A site made of open strand edges and hydrophobic side chains poses a double chemical problem: a binder must supply backbone hydrogen bonds while fitting its own side chains against the nonpolar surface nearby. Here that site belongs to a eukaryotic diphthine methyl ester synthase, and the binder is a 64-residue minibinder. All structures and binding effects described here come from computation, not from measurement.

Target sequence: MTLTLVGLGLGAIKDITLRGLEAVKAADLVYLEIYTSALIDSTKEQLESFFGKPVIEADRISVEDQAEKIIQHAQDRHVVLLVAGDPLSATTHSDLCIRAENAGVQVEVIHNASIINAVGRTGLQLYRFGEIVSIPMFEKNWTPDSFYDKIAHNRRANLHTLCLLDIKVKERSVENLMANRMIFEPPRYMTVNMAIEQILLVDEIRREIGATTLAFGVARLGSKTAQIVAGTNFTDSTQAS

Starting binder sequence: RRRVRHVTGPAARRVAREADRLGVPAIVFAATEPVDMDPDPDYTEEEGLPFLLRFFRDWRAANR

The two are predicted to dock like this:
Amino acid sequence: MTLTLVGLGLGAIKDITLRGLEAVKAADLVYLEIYTSALIDSTKEQLESFFGKPVIEADRISVEDQAEKIIQHAQDRHVVLLVAGDPLSATTHSDLCIRAENAGVQVEVIHNASIINAVGRTGLQLYRFGEIVSIPMFEKNWTPDSFYDKIAHNRRANLHTLCLLDIKVKERSVENLMANRMIFEPPRYMTVNMAIEQILLVDEIRREIGATTLAFGVARLGSKTAQIVAGTNFTDSTQAS
Amino acid sequence: RRRVRHVTGPAARRVAREADRLGVPAIVFAATEPVDMDPDPDYTEEEGLPFLLRFFRDWRAANR
Repeated sequence: MTLTLVGLGLGAIKDITLRGLEAVKAADLVYLEIYTSALIDSTKEQLESFFGKPVIEADRISVEDQAEKIIQHAQDRHVVLLVAGDPLSATTHSDLCIRAENAGVQVEVIHNASIINAVGRTGLQLYRFGEIVSIPMFEKNWTPDSFYDKIAHNRRANLHTLCLLDIKVKERSVENLMANRMIFEPPRYMTVNMAIEQILLVDEIRREIGATTLAFGVARLGSKTAQIVAGTNFTDSTQAS
Repeated sequence: RRRVRHVTGPAARRVAREADRLGVPAIVFAATEPVDMDPDPDYTEEEGLPFLLRFFRDWRAANR
């Protein structure tokens, strides 16, 4: 049987392709992936109403359990996994496809619009973007800074950097995790100012990027509430003159 | 003294065009939450854009 990854695009549920909608309607099970991206303009309930079918949230709280269940169901059923944007923008979905194929599941991908292309709405030339960078939220004892090195590398080559800002969903407190209770913390989404602060924290030591840099903030690029903001945010956020 | 602030809409596209013309690299943050780089309410497009364009020319001179 099959696993079909269906991109939802960047805006409303009606941005699903006709092929994507046909796949959902033909599916035996419909999952919604919420680990690598978040729905902005639609709730799970609105998706269920639109499709006329139940939708099962799939997350990565227990990575092996969720991926394994999806693959197991797809061995004898038609399973759809809904993904915001395009299914292959995230490396974890490419890994899922490989695992499914190794388990003898036929895999299909139905593409849609992705932030990687939509960033062209800024007016910056897409082919002048270098390696795409994910910026993780710093935690008390975990402050990985490889994102900084990648940004610095792009800048040395006079390339733009698209930075994908972290999301934390379906987190459990240490107490609830240790007790195996399914009680989740509120979602946390990295803001542009948080990302700038993390860059500046690393830059204080590394001094390769500098506080005066051109920045764009973008959000919700497929929505009526889309935002594109340009400026020298590093200069204005900490050292007003 | 006025500060260099943020611009939106057509002005942001002009800034992007100028950055590409001059070879000025930009960092683009793709956020889920509303962008908290709020436009400066004290600047109009006509007032803010000249300051940002001057920043580009000064940047190019410093990084020649």

The binder's second strand, A26 to A31, runs between target segments T161 to L165 and L214 to V218, hydrogen bonding to both. Its first strand, two helices and loops touch the surrounding surface. Each variant is made from, and compared with, the current lead, which at first is the starting design.

## Variant 1: I27L

What happens when I27L moves a side-chain branch in the binder's second strand?

Result: Predicted binding is essentially unchanged. Isoleucine rests against target I151, T213 and F234, whereas leucine keeps only T213, and binder V4 picks up target T232. The backbone hydrogen bonds to target L214 and F216 survive, which suggests that strand pairing matters more here than the exact hydrophobic shape.

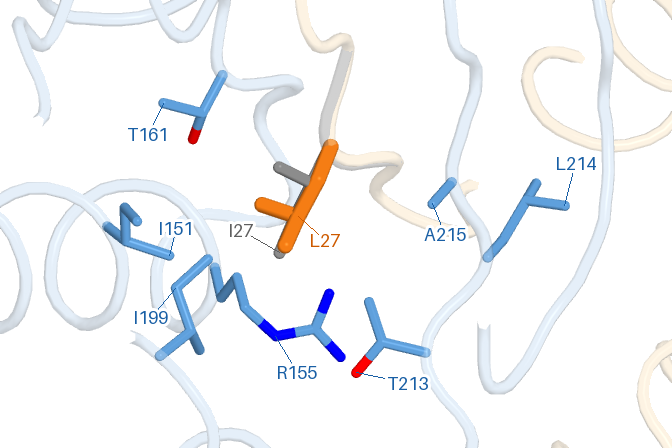
I27L, with the old side chain in gray, the new one in orange and target residues, including I151, T213 and L214, in blue. Only one of the repeated predictions is pictured each time, with dashes for its possible hydrogen bonds; the discussion ignores those that don't recur across predictions.

## Variant 2: V35L

Does an extra carbon matter in the loop after that strand, as in V35L?

Result: The substitution is predicted to be harmless, with no clear benefit. Leucine retains valine's contacts with target G217, V218, Q227 and V229 and also reaches A219. There appears to be room for a larger side chain, but little reward for filling it.

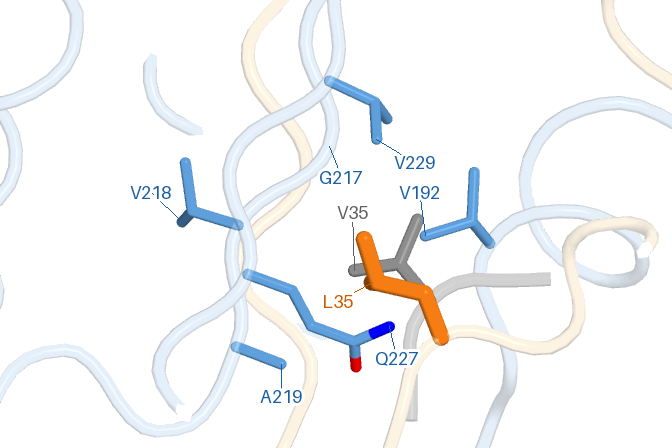
V35L beside target V218, A219, Q227 and V229.

## Variant 3: F55N

How does the second helix respond when F55N trades an aromatic ring for a small amide?

Result: By the model, the variant is about as likely to bind as the current lead. Phenylalanine lies against target T232, which asparagine only grazes. That contact probably contributes little, although new packing elsewhere, such as binder M37 on target G231, may compensate.

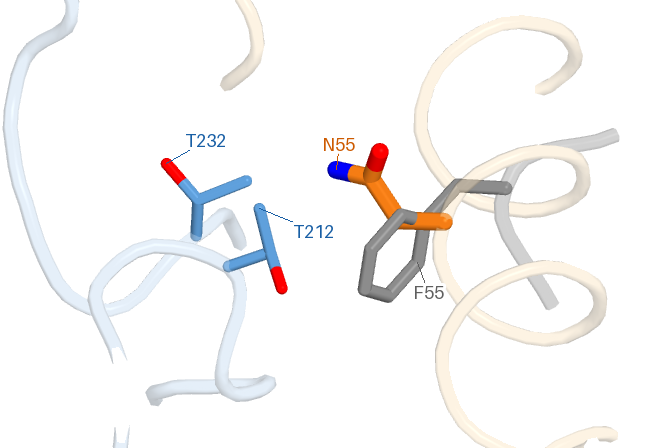
F55N with target T212 and T232.

## Variant 4: R3S and A16L

What follows from pairing R3S, near the binder's N-terminus, with A16L in its first helix?

Result: The pair is a predicted loss. S3 gains a backbone hydrogen bond to target T232, where arginine had no stable contact. Alanine at position 16 fits against target G123, L124 and F216, but leucine keeps only F216. Binder V7 also loses its backbone bond to target A230, and binder T8 and V15 lose packing. A bulky leucine may push the helix away and disturb the first strand, though neither substitution is tested alone.

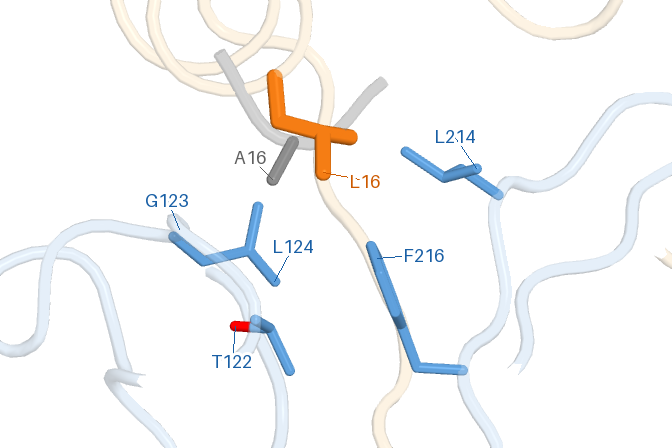
A16L near target G123, L124 and F216.

## Variant 5: V24E and F55D

Suppose two hydrophobic residues become acids, through V24E before the second strand and F55D in the second helix. What then?

Result: Predicted binding stays about the same. E24 gives up valine's packing on target L214 and only brushes R155 and H160, while D55 loses the contact with target T232. Binder W59 gains a hydrogen bond to target T212. Both positions plausibly lie at the rim, where a charge can remain in water.

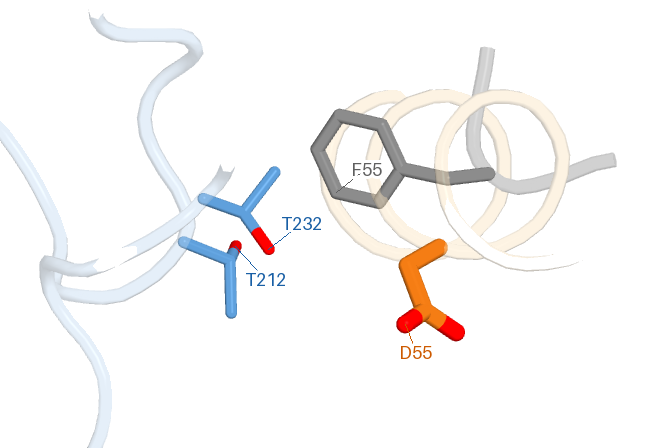
F55D with target T212 and T232.

## Variant 6: R3P

What does R3P do by stiffening the N-terminal loop and removing a positive charge?

Result: It is predicted to be harmless. Neither arginine nor proline holds a lasting contact with the target, so there seems to be little at this position to lose.

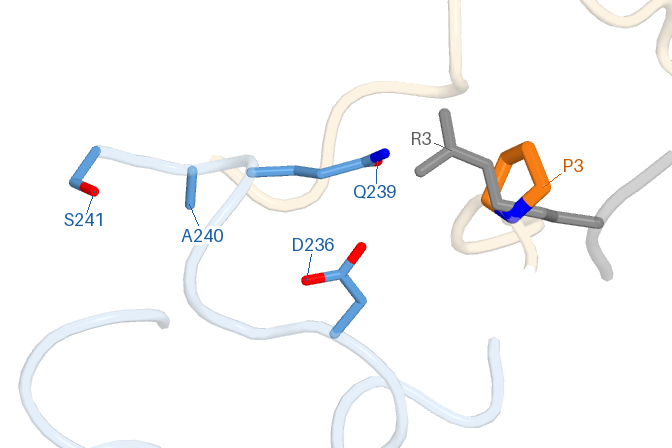
R3P with target D236, Q239, A240 and S241.

## Variant 7: V24K

How does a positive charge, V24K, fare just before the second strand?

Result: There is neither a clear predicted gain nor a loss. Lysine touches target L214 as valine does. Its methylene groups can presumably stand in for a small hydrophobic residue while its charged tip stays solvated.

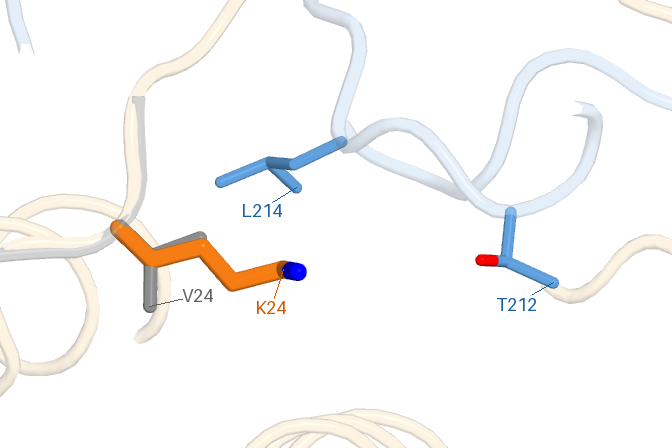
V24K beside target T212 and L214.

## Variant 8: A16S and P34Y

What if A16S adds a hydroxyl to the first helix while P34Y puts an aromatic ring in the loop after the second strand?

Result: Together they leave predicted binding about where it was. S16 stays against target G123 and L124, loses F216 and hydrogen bonds to the backbone of T122. Y34, like the proline before it, only skims the target. Set beside the A16L variant, this suggests that small size counts for more than polarity at position 16.

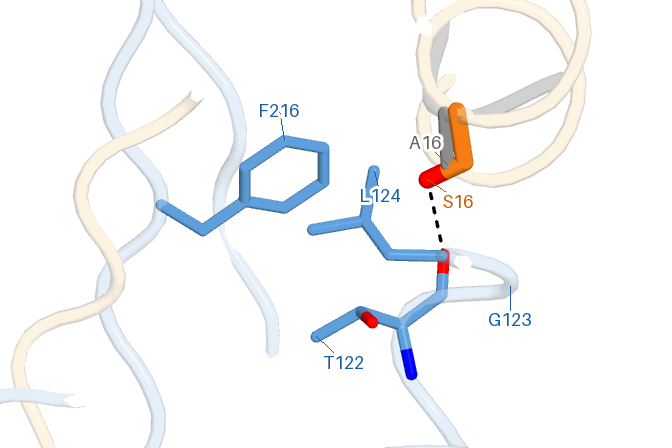
A16S among target T122, G123, L124 and F216.

## Variant 9: D20T and V28E

D20T removes an acid from the first helix, and V28E adds one to the second strand. What is the net effect?

Result: The combination is predicted to be harmless. T20 loses aspartate's salt bridge to target R128 and its hydrogen bonds to Q125 and H160, keeping only packing on Q125. E28 preserves the strand pairing and most of valine's hydrophobic neighbours, and hydrogen bonds to target T122. That bond may ease the cost of placing an acid in nonpolar surroundings, and binder G9 gains a backbone bond to target I228. Even so, the contacts do not fully explain this tolerance.

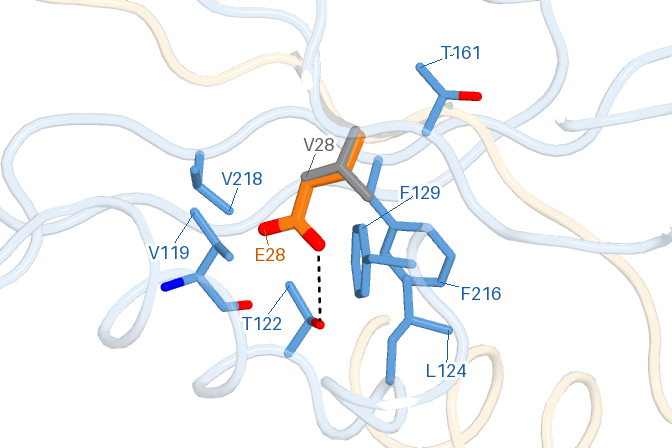
V28E among target V119, T122, F129, F216 and V218.

## Variant 10: A26K

What happens when A26K places a long, charged side chain at the start of the second strand?

Result: Predicted binding is greatly reduced. Alanine's methyl group nestles against target H160, L214 and F216, while its backbone bonds to H160 and T161. With lysine, the model cannot place the binder reliably, so there are no new contacts to read. A likely explanation is that this niche accommodates neither the length nor the charge.

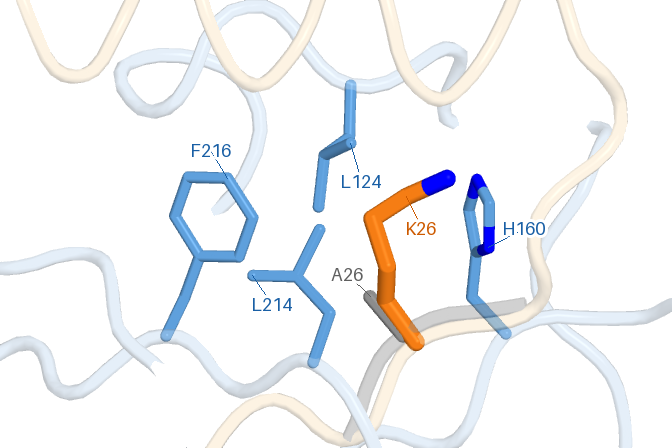
A26K with target L124, H160, L214 and F216.

## Variant 11: D36L

Does it matter if D36L swaps a loop acid for a hydrophobic residue of similar shape?

Result: By the model, binding is about as likely as before. Aspartate hydrogen bonds to target T191, V192 and N193 at the start of a helix, whereas leucine simply leans on N193. Such bonds compete with water, so their net worth may be small.

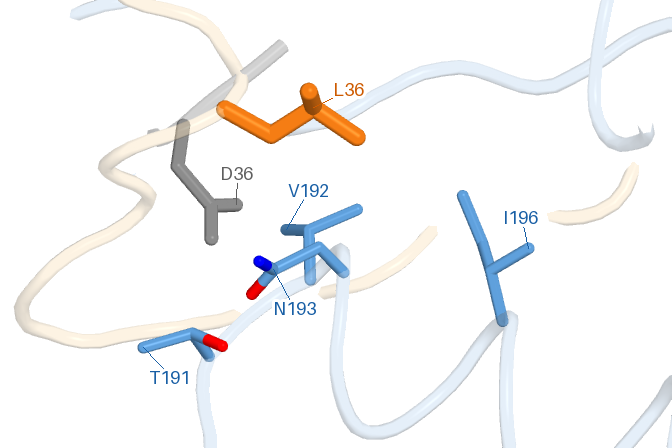
D36L beside target T191, V192, N193 and I196.

## Variant 12: E33I

In the same loop, what comes of replacing a flexible acid with a branched hydrocarbon, E33I?

Result: Predicted binding is effectively unchanged, and the starting design remains the current lead. Isoleucine keeps glutamate's contact with target Y189 and adds T191. The charge seems dispensable, and the extra packing brings no evident advantage.

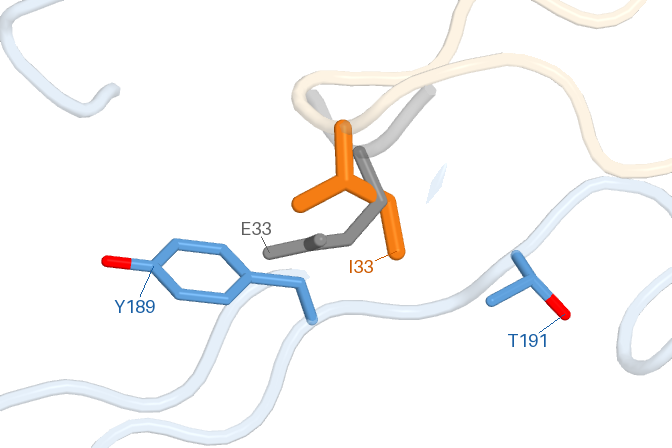
E33I with target Y189 and T191.

## Variant 13: H6R

How does the design fare when H6R puts a longer, positively charged residue in the first strand?

Result: This is a large predicted gain, and the variant becomes the current lead. Histidine touches target V229, A230 and N233, yet arginine keeps only V229. The additions appear at binder R2, which meets target E197 and F234 and makes a backbone hydrogen bond to N193. The substitution may therefore act indirectly, by letting the N-terminus settle onto the target. The contacts at position 6 alone do not explain the gain.

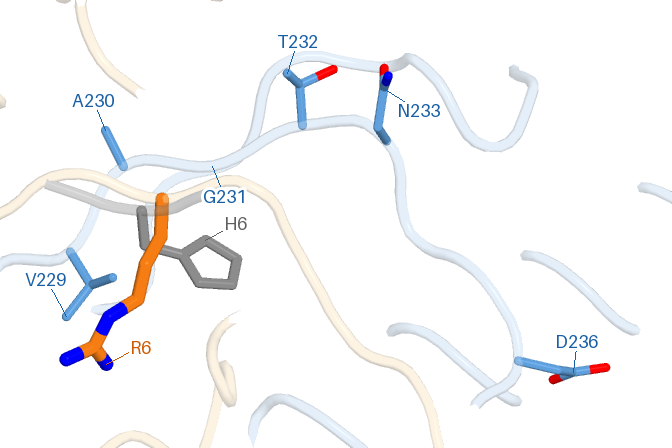
H6R near target V229, A230 and N233.

## Variant 14: A26I

With H6R carried forward, what does the larger but uncharged side chain of A26I do in the second strand?

Result: The substitution is predicted to be harmful. Isoleucine retains alanine's contacts and adds target L124 and A215, but neighbouring binder I27 loses its backbone hydrogen bond to target L214. Extra bulk seems to pry at the strand pairing, so more contact need not mean a better fit. Taken with A26K, this points to a size limit at position 26.

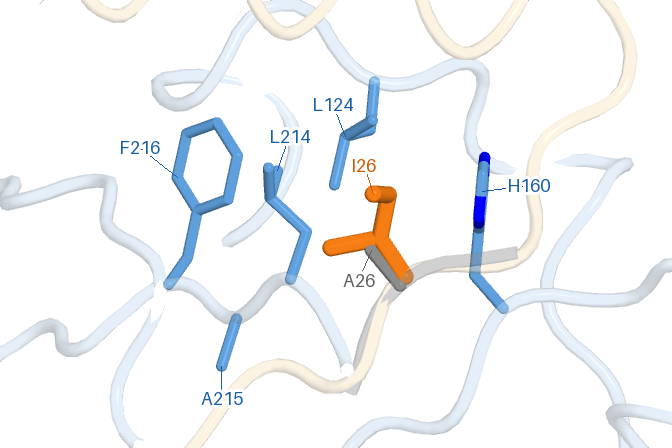
A26I among target L124, H160, L214, A215 and F216.

## Variant 15: G48N and F56V

What is the effect of two substitutions in the second helix, G48N and F56V?

Result: Predicted binding is improved, and both join H6R in the current lead. Position 48 has no persistent target contact before or after, and V56 scarcely reaches target L214, on which phenylalanine rested. Elsewhere, binder G9 gains a backbone bond to target I228 and binder L52 meets target G231, while some packing is lost, including binder F51 on target T232. The helix may sit differently, but the credit cannot be assigned to either substitution.

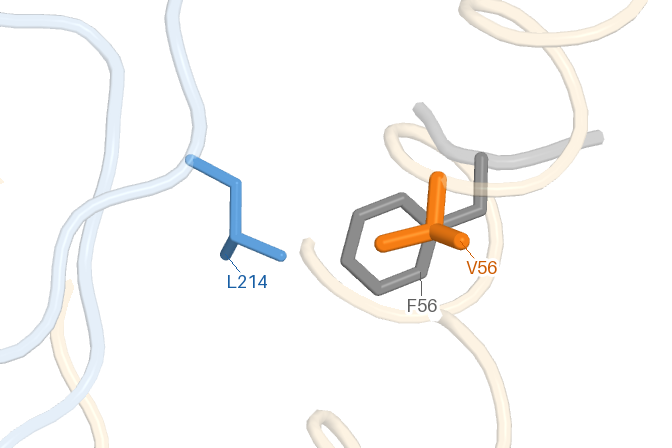
F56V beside target L214.

## What this target wants

The best design overall carries H6R, G48N and F56V. By the model, it is far more likely to bind than the starting design, and its interface is predicted with confidence.

Final binder sequence: RRRVRRVTGPAARRVAREADRLGVPAIVFAATEPVDMDPDPDYTEEENLPFLLRFVRDWRAANR

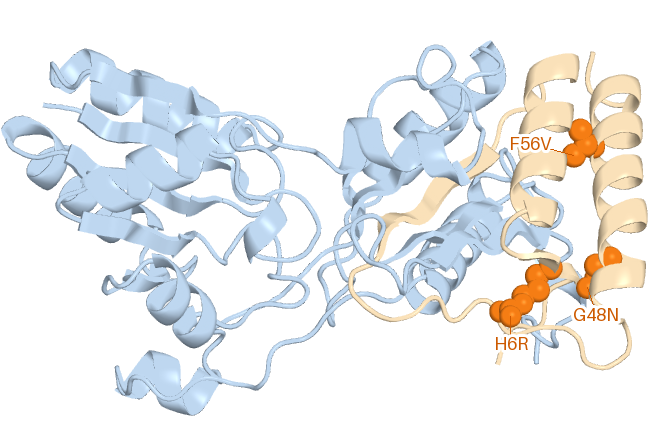
The whole final complex, with the target in pale blue, the binder in pale orange and the side chains that differ from the start as orange spheres.

The predictions favor a binder whose residues 26 to 31 pair with target strands on both sides, supported by a first strand that bonds along target I228 to T232. Hydrophobic side chains fill in around this backbone: binder V28 faces target V119, F129 and F216, and binder F29 lies among target I135, L165, I196 and I199. F29 is never varied, so its importance is inferred from contacts. Position 27 accepts leucine, and position 28 accepts glutamate, at least alongside D20T.

Away from the central strand, the predictions favor arginine at position 6, with binder R2 forming a salt bridge to target E197 in the final design, and asparagine at 48 together with valine at 56. Binder positions 24, 33, 36 and 55 tolerate marked changes in polarity, and position 35 takes valine or leucine.

The clearest thing to avoid is bulk where the binder lies close to target L124 and F216. The predictions favor alanine over lysine or isoleucine at position 26 and, less certainly, a small residue such as alanine or serine at position 16, probably because small side chains there leave the backbone hydrogen bonds undisturbed.